An exposed protein surface offers a binder a mixture of chemistries. Nonpolar side chains can be covered, but any charge or backbone group stripped of water needs a new partner. The bacterial chemotaxis protein CheW posed this problem to a nanobody, at a site where aliphatic residues lay among arginines and glutamates. All structures and binding effects described here were inferred by computation rather than observed.

CheW sequence: MNDKNKSVSEELQLVVFRLADEEFALDISQVREIIRMQEITPMPKAPDFITGVLNLRGQIVAVMDLAQRFAIKNSLRTDIARIIIVEVGDSKIGLIVDEVPEVIRMSLNDMEPTPAMIESKVHAEFIKGVGKFQDRLIIVLDAGSILSKEESAHLPVQTEQ

Starting nanobody: QVQLQESGGGLVQAGGSLRLSCTVSGRISRVAIMGWFRQAAGKGREFVAAMDWDDGNQYHTDSVKGRFTISKDSAKNTMYLQMNSLKPEDTAVYYCAHSPFTDLPESEHYYANWGQGTQVTVSS

Structure prediction before any mutation:
């Protein structure tokens, strides 16, 4: 009998993804869907980490190369790359990542504040914390913090249908 | 956050039918893939059926094709598994689950939210 499903507010459900040799995660509550790579229309004059836009069922969604946003040099885009669609305010943004191997459930008790060494690798304002899972160190991000307020103002606003 | 609650399990004679329900609550603006898995005593969890919530594409494992039908009622945010011609080997705890992935419905590792399960027992 599977009583007491660890769905109590003391657990995080995380979408785990990779950029190069590093593991990151987003709380699933910020993730709308995860799709395969598809054709991305370039966007002139965009910052280097904005790859362009895609058409998601009739909605135009800006797409960010997350490795470039984090200045991660060894990221290789292969056939297992995915786009994670996240919601930021009333807008959607796609995050290109190298791989999304799994979704996990992790206790909040296994979250720790970000060590200073990790903050020097990935801008601290993007990081919610660091989690330990099965001998793995996973950097948990906040999708709402990946763009500055000024940067977010340039995203298309998505009106609910 | 999506939360799932199964119902409709029970004891039934071989050849009989049951309908399982899975009620979805929480954030409802988008549900990508909903699936049914089952776990017999002493075995791993196995895929049974799934559907893409937007386009209605359905997937079934071979052993249940023609006998089980997955469906939904969008107004009630409820997924159903109609199980006909039940066999003793269908005995298991049945779980509904949600995946944010738009493909790979058979991989349990892509499912984020799981219900607590409902027991189905098929007597010979």
């Amino acid at each position: 009998m599977n009583d007491k499903n660890k769905s109590v507010s003391e657990e995080l459900q995380l979408v785990v993804f990779r950029l190069a040799d590093e593991e990151f995660a987003l709380d699933i509550s910020q993730v709308r869907e995860i799709i395969r790579m598809q054709e991305i229309t370039p966007m002139p004059k965009a910052p280097d980490f904005i790859t362009g836009v895609l058409n998601l069922r009739g909605q135009i969604v800006a797409v960010m190369d997350l490795a470039q946003r984090f200045a991660i040099k060894n990221s290789l885009r292969t056939d297992i790359a995915r786009i994670i669609i996240v919601e930021v305010g009333d807008s959607k943004i796609g995050l290109i990542v190298d791989e999304v191997p799994e979704v996990i459930r992790m206790s909040l008790n296994d979250m720790e504040p970000t060590p200073a060494m990790i903050e020097s690798k990935v801008h601290a304002e993007f990081i919610k914390g660091v989690g330990k899972f099965q001998d793995r160190l996973i950097i948990v991000l906040d999708a709402g913090s990946i763009l500055s307020k000024e940067e977010s103002a340039h995203l298309p606003v998505q009106t609910e249908q | 956050q999506v939360q799932l609650q199964e119902s409709g399990g029970g004891l039934v004679q071989a050849g009989g039918s049951l309908r399982l329900s899975c009620t979805v609550s929480g954030r409802i603006s988008r549900v990508a893939i909903m699936g049914w898995f089952r776990q017999a005593a002493g075995k791993g969890r196995e895929f049974v059926a799934a559907m893409d919530w937007d386009d209605g594409n359905q997937y079934h494992t071979d052993s249940v094709k023609g006998r089980f039908t997955i469906s939904k009622d969008s107004a009630k945010n409820t997924m159903y598994l109609q199980m006909n011609s039940l066999k003793p080997e269908d005995t298991a705890v049945y779980y509904c689950a949600h995946s944010p992935f738009t493909d790979l419905p058979e991989s349990e590792h892509y499912y984020a939210n799981w219900g607590q399960g409902t027991q189905v027992t098929v007597s010979s």

Numbering runs sequentially along each chain, without an antibody scheme. Target residues are marked as CheW's, and all others belong to the nanobody. The starting design served as the first running best.

## Mutant 1

With R27I, S29G and Y111K introduced, predicted affinity for CheW fell sharply. In CDR1, Ser29 had only grazed CheW Arg32 and Glu87, while neither Arg27 nor Tyr111 in CDR3 had a steady partner. The mutant could not be placed reliably on the target, a result these sparse contacts did not explain.

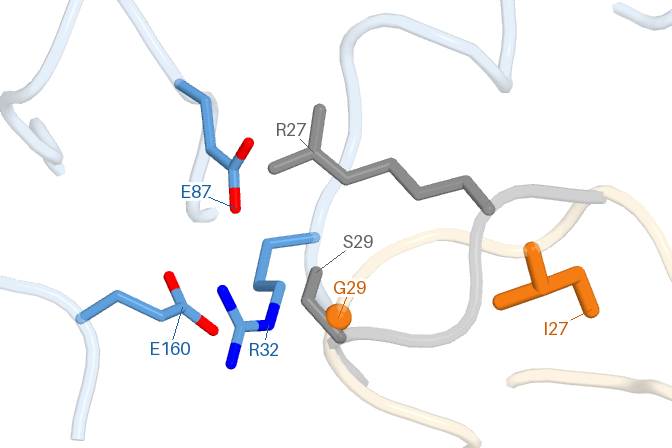
S29G and R27I overlaid on the earlier pose, with old side chains gray, new ones orange, and CheW Arg32, Glu87 and Glu160 blue. These views use one predicted model apiece and draw its polar contacts as dashes; some don't hold up in repeat predictions, and the text doesn't count them.

## Mutant 2

The computed outcome of F101W, T102L and H109Y, all in CDR3, was a large loss of binding. Phe101 had packed against CheW Ile34 and Val100, while Thr102 and His109 had formed backbone hydrogen bonds with CheW Ile34 and Val103, respectively. No dependable complex emerged. Added bulk or loss of the threonine hydroxyl may have disturbed this pairing.

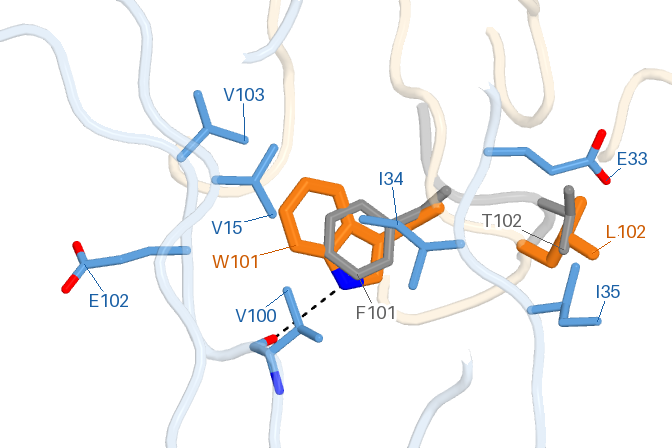
F101W and T102L with CheW Ile34, Ile35 and Val100.

## Mutant 3

Against R27G, T102P, L104N and H109D, the running best remained by far the better predicted binder. The mutant had no well-defined binding mode. Proline lacks an amide hydrogen and restricts the backbone, so it plausibly disrupted the pairing of position 102 with CheW Ile34, although the other edits could have contributed.

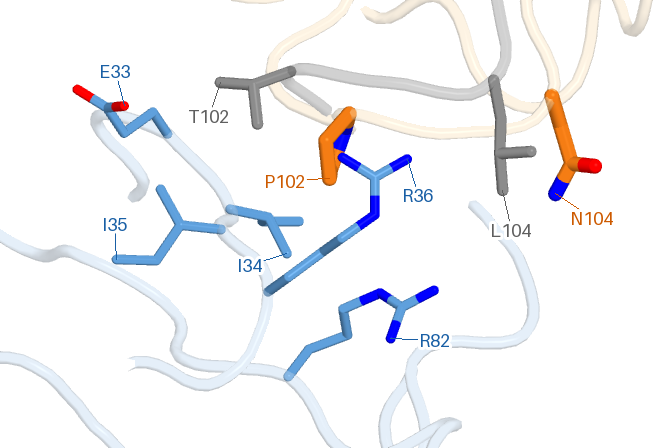
T102P and L104N with CheW Ile34, Ile35 and Arg82.

## Mutant 4

In predicted binding, S29T, P100R and F101Y were a long step backward. Pro100 had rested on CheW Ile28 and Ile34, next to the nonpolar contacts of Phe101. The new geometry was uncertain, but bringing a charge and a hydroxyl onto this patch may have carried a desolvation cost.

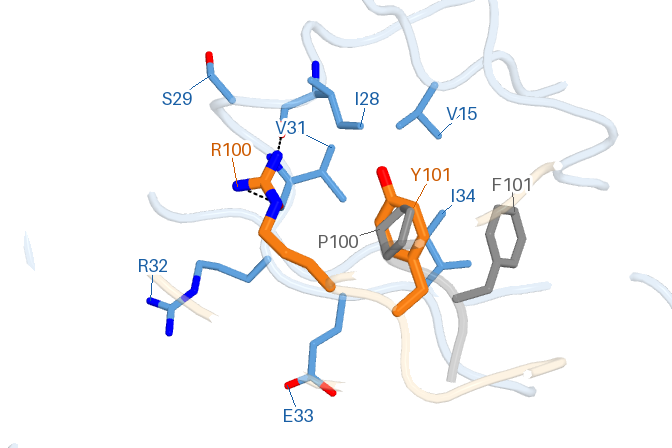
F101Y and P100R with CheW Ile28, Val31 and Ile34.

## Mutant 5

With R30M, M34L, P100L and F101Y, modelled affinity dropped steeply. Methionine could not preserve the salt bridge from Arg30 to CheW Glu33, and the residues packing on CheW Ile34 changed at the same time. Met34 had made no steady contact. Without a credible model of the complex, the cause remained open.

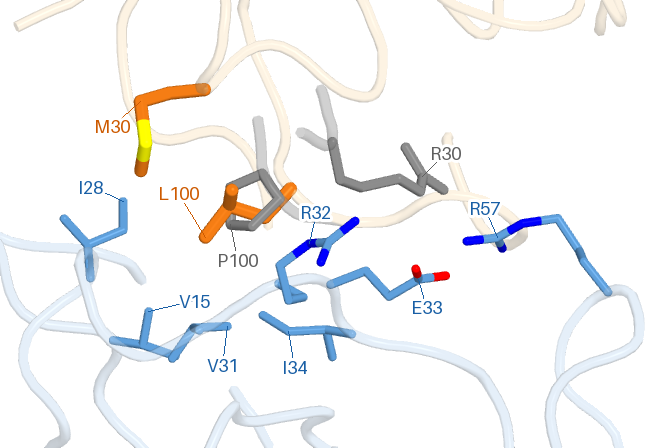
P100L and R30M with CheW Ile28, Glu33 and Ile34.

## Mutant 6

D54E and Y111Q brought a large predicted loss in target engagement. Asp54 in CDR2 had formed a salt bridge with CheW Arg57, whereas Tyr111 had no lasting contact. Glutamate kept the charge but added a methylene, and the mutant's placement was too uncertain to show whether that mattered.

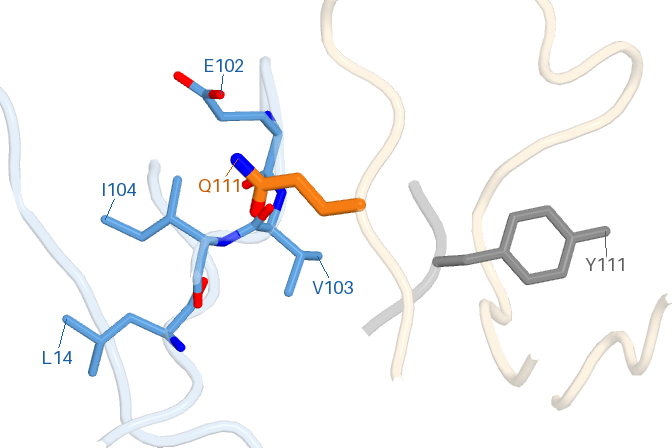
Y111Q overlaid on the earlier pose, with CheW Glu102, Val103 and Ile104.

## Mutant 7

T102P and L104M left the running best much the stronger computed binder. Leu104 had merely brushed CheW Arg82, but Thr102 had hydrogen-bonded to CheW Ile34 and packed on CheW Ile35. Proline was therefore the likelier reason that no convincing complex formed.

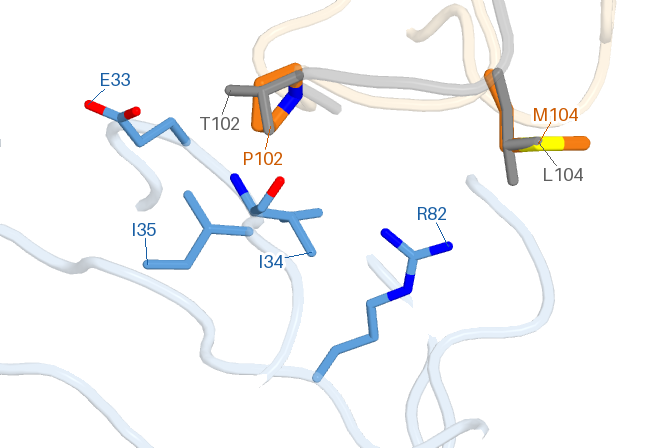
T102P and L104M overlaid on the earlier pose, with CheW Ile34, Ile35 and Arg82.

## Mutant 8

D54E and A112N were a major setback for predicted binding. Ala112 in CDR3 had lain lightly against CheW Gln13, Ile28, Val103 and Arg105, and the new contacts could not be assigned. A second loss with Glu54 suggested that the longer acid fitted poorly near CheW Arg57, though it had not been tested alone.

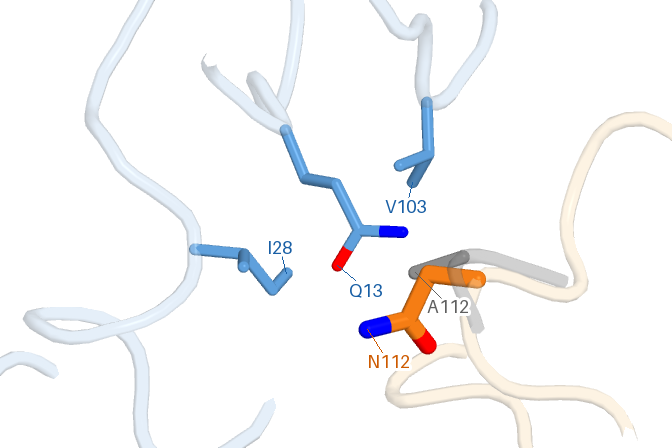
A112N with CheW Gln13, Ile28 and Val103.

## Mutant 9

With P100L and S107Y introduced, predicted affinity rose greatly, and this mutant became the running best. Leu100 kept the backbone bond to CheW Ile34 and packed on CheW Ile28 and Val31, where proline had covered CheW Ile28 and Ile34. Tyr107 skimmed CheW Pro101, whereas serine had lacked a partner, and Arg30 stopped packing on CheW Arg57.

A better nonpolar fit at position 100 was a plausible cause. The edits were not separated, however, and P100L had fared badly in the different company of mutant 5.

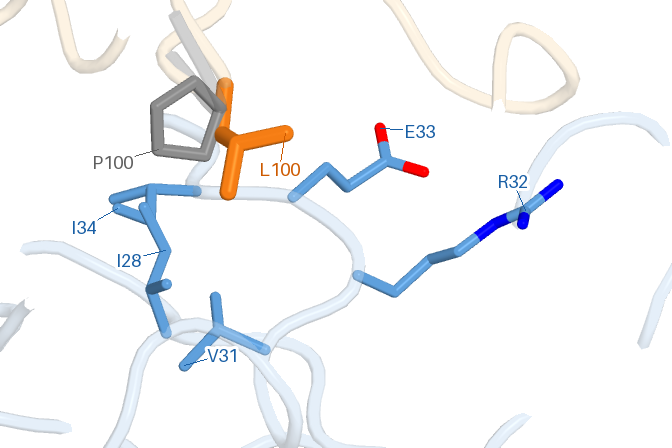
P100L with CheW Ile28, Val31 and Ile34.

## Mutant 10

The modelled outcome of R30M, I33L and F101Y was a severe loss of binding. Arg30 had paired with CheW Glu33, Ile33 had no steady contact, and Phe101 had packed on CheW Ile34, Val100 and Val103. Like the earlier Tyr101 mutants, this one found no reliable orientation, suggesting that a hydroxyl was unwelcome among those aliphatic groups.

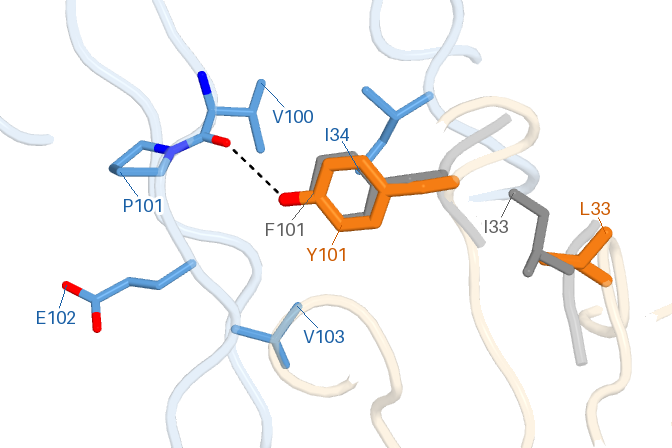
F101Y and I33L with CheW Ile34, Val100 and Val103.

## Mutant 11

Against D54Q, L100F and Y110I, the running best was still the better predicted binder. Phe100 added packing on CheW Ile34, and Gln54 stayed as marginal to CheW Arg57 as aspartate had become. Ile110 gave up tyrosine's hydrogen bond to the CheW Val100 backbone and its packing on CheW Pro101, while Arg30 lost its salt bridge with CheW Glu33. These losses may have outweighed the new packing.

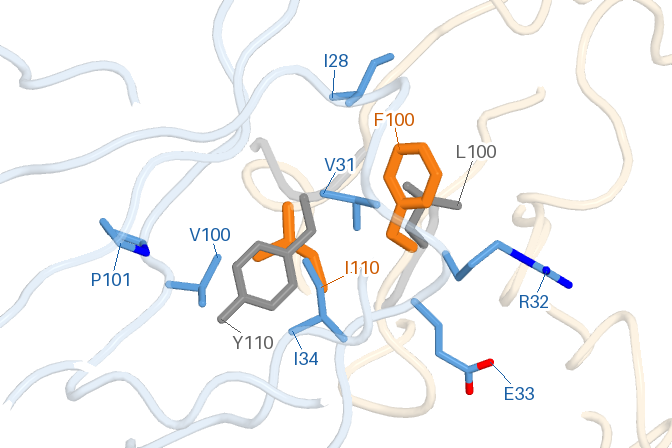
L100F and Y110I with CheW Ile28, Ile34, Val100 and Pro101.

## Mutant 12

In computed binding, A32V, D54R and H109G improved on the running best, and all were carried forward. Arg54 formed a salt bridge with CheW Glu33, despite lying against the like-charged CheW Arg57. Arg30 left both of those residues for a salt bridge with CheW Glu87 and a hydrogen bond to the CheW Ser29 backbone. This exchange of partners may have suited the site's mixed charges better.

Val32 made only glancing contact with CheW Arg32 and Glu33. Gly109 lost histidine's packing on CheW Glu102 but kept the backbone bond to CheW Val103, which needed no side chain.

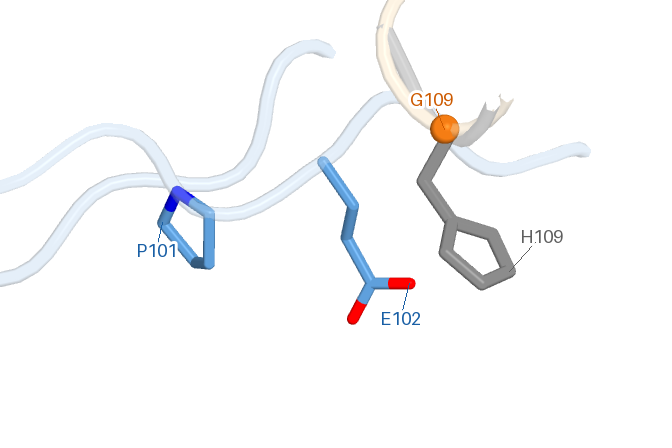
H109G with CheW Pro101 and Glu102.

## Mutant 13

With G109R, Y110F, A112W and N113M, expected affinity fell. Arg109 bonded to the CheW Pro101 backbone in place of the pairing with CheW Val103, and Phe110, lacking a hydroxyl, lost the bond to CheW Val100. New packing, including Trp112 on CheW Gln13 and Ile28, apparently did not compensate. Position 113 remained peripheral.

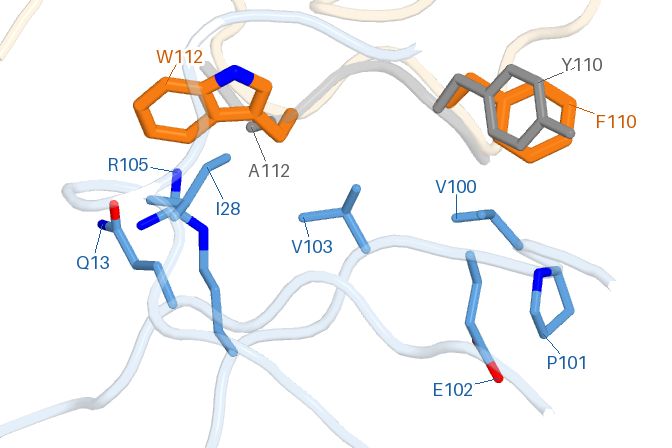
A112W and Y110F with CheW Gln13, Ile28, Val100 and Pro101.

## Mutant 14

The predicted outcome of R30M, L100I, Y107N and Y110H was improved binding, making this the running best. Met30 traded arginine's polar contacts for packing on CheW Ile28 and removed a positive charge from beside CheW Arg32. Branched Ile100 reached CheW Ile34 as well as CheW Ile28 and Val31.

Asn107 and His110 gave up hydrogen bonds to the backbone of CheW Pro101 and Val100, while Asn113 gained one to CheW Arg105. Fuller nonpolar coverage and less repulsion may have tipped the balance. The earlier losses with R30M had both included F101Y.

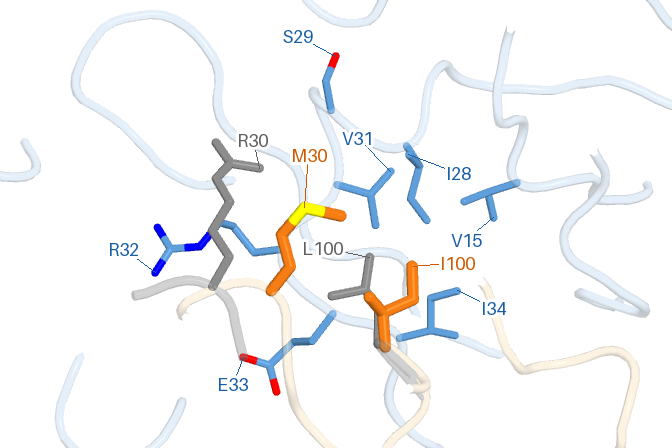
L100I and R30M with CheW Ile28, Val31, Arg32 and Ile34.

## Mutant 15

R27H, T102I and A112D left the running best far ahead in modelled affinity. Ile102 kept the backbone pairing with CheW Ile34 and the packing on CheW Ile35, but lacked threonine's side-chain hydrogen bond to the CheW Ile34 backbone. His27 lost arginine's bond to the CheW Ser29 backbone. Either loss could have mattered, as could placing charged Asp112 against CheW Ile28.

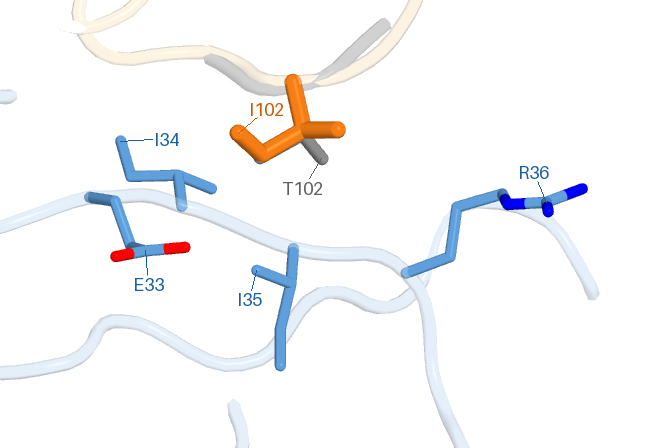
T102I with CheW Ile34 and Ile35.

## Mutant 16

For predicted binding, R27A, I100M and T102F were a large step backward. The side-chain hydrogen bonds from positions 27 and 102 again disappeared, although Phe102 still lay on CheW Ile35. Met100 packed on CheW Arg32 instead of CheW Ile34. Nonpolar contact seemed a poor substitute for the missing bonds.

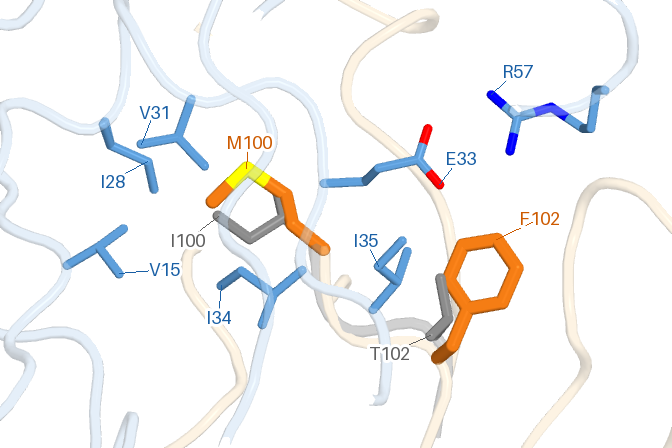
I100M and T102F with CheW Ile28, Val31, Ile34 and Ile35.

## Mutant 17

With V32R and T102V, computed affinity fell sharply. The nanobody's new Arg32 formed a salt bridge with CheW Glu33 but approached the positive CheW Arg57. Valine, nearly threonine's shape, preserved packing and backbone pairing while losing the hydroxyl bond to CheW Ile34. Since Arg27 was retained, this strengthened the case for the hydroxyl, though charge repulsion remained an alternative.

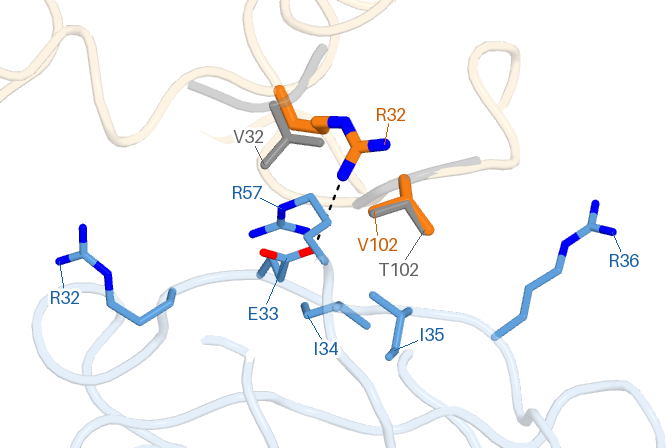
T102V and V32R with CheW Glu33, Ile34, Ile35 and Arg57.

## Mutant 18

The outcome of R54K, H110Y and N113Y was a large loss in predicted engagement. Lys54 stayed near CheW Arg57 without the offsetting salt bridge to CheW Glu33. Tyr113 exchanged hydrogen bonds to CheW Gln13 and Arg105 for packing on CheW Ile28, and Tyr110, like histidine, made only light contact. The lost polar partners offered the simplest explanation.

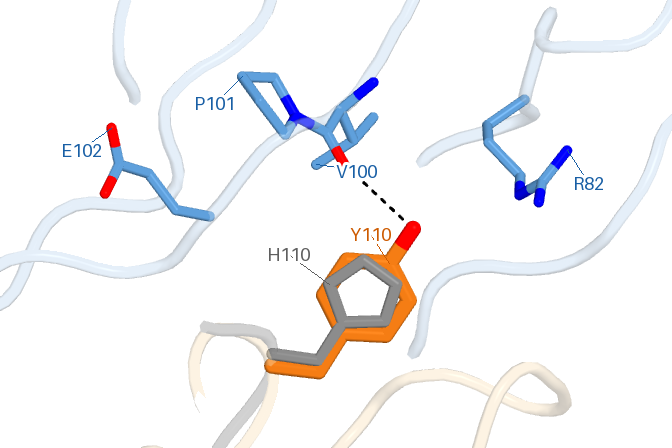
H110Y with CheW Arg82, Val100 and Pro101.

## What the predictions favored

Mutant 14 was the best design overall, with far better predicted binding than the start. It carried R30M, A32V, D54R, P100I, S107N, H109G and Y110H.

Final nanobody: QVQLQESGGGLVQAGGSLRLSCTVSGRISMVVIMGWFRQAAGKGREFVAAMDWRDGNQYHTDSVKGRFTISKDSAKNTMYLQMNSLKPEDTAVYYCAHSIFTDLPENEGHYANWGQGTQVTVSS

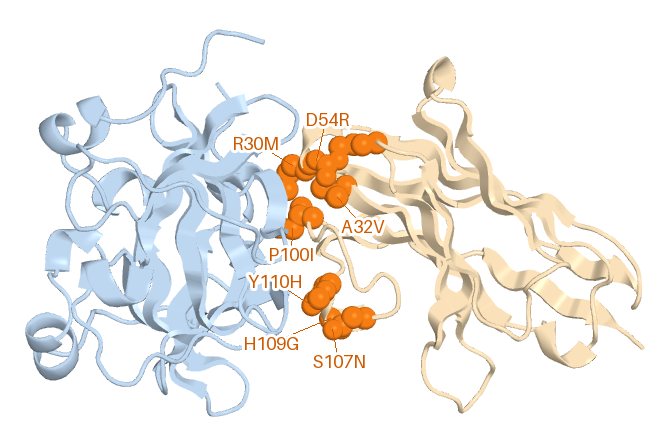
The final complex, with CheW pale blue, the nanobody pale orange and side chains that differ from the start as orange spheres.

The confidently modelled interface centered on CDR3 positions 100 to 103, laid along the CheW strand containing Ile34. The predictions favored a branched aliphatic residue at 100, covering CheW Ile28 and Val31, and phenylalanine at 101, against CheW Ile34 and Val100. Threonine at 102 supplied both packing and a hydroxyl for the target backbone. Asp103, never varied, paired with CheW Arg36 and Arg82.

Around this core, the favored design used Met30 on CheW Ile28, Arg54 to reach CheW Glu33, and Gly109 for backbone pairing with CheW Val103. Arg27 hydrogen-bonded to CheW Ser29, the Ala112 backbone to CheW Gln13, and Asn113 to CheW Gln13 and Arg105.

The predictions disfavored replacing Thr102, enlarging Phe101, putting arginine at 100, and substituting glutamate or lysine at 54. Because every mutant combined edits, these preferences remained inferences. Added nonpolar contact appeared useful when the backbone pairings and the threonine's hydrogen bond were preserved.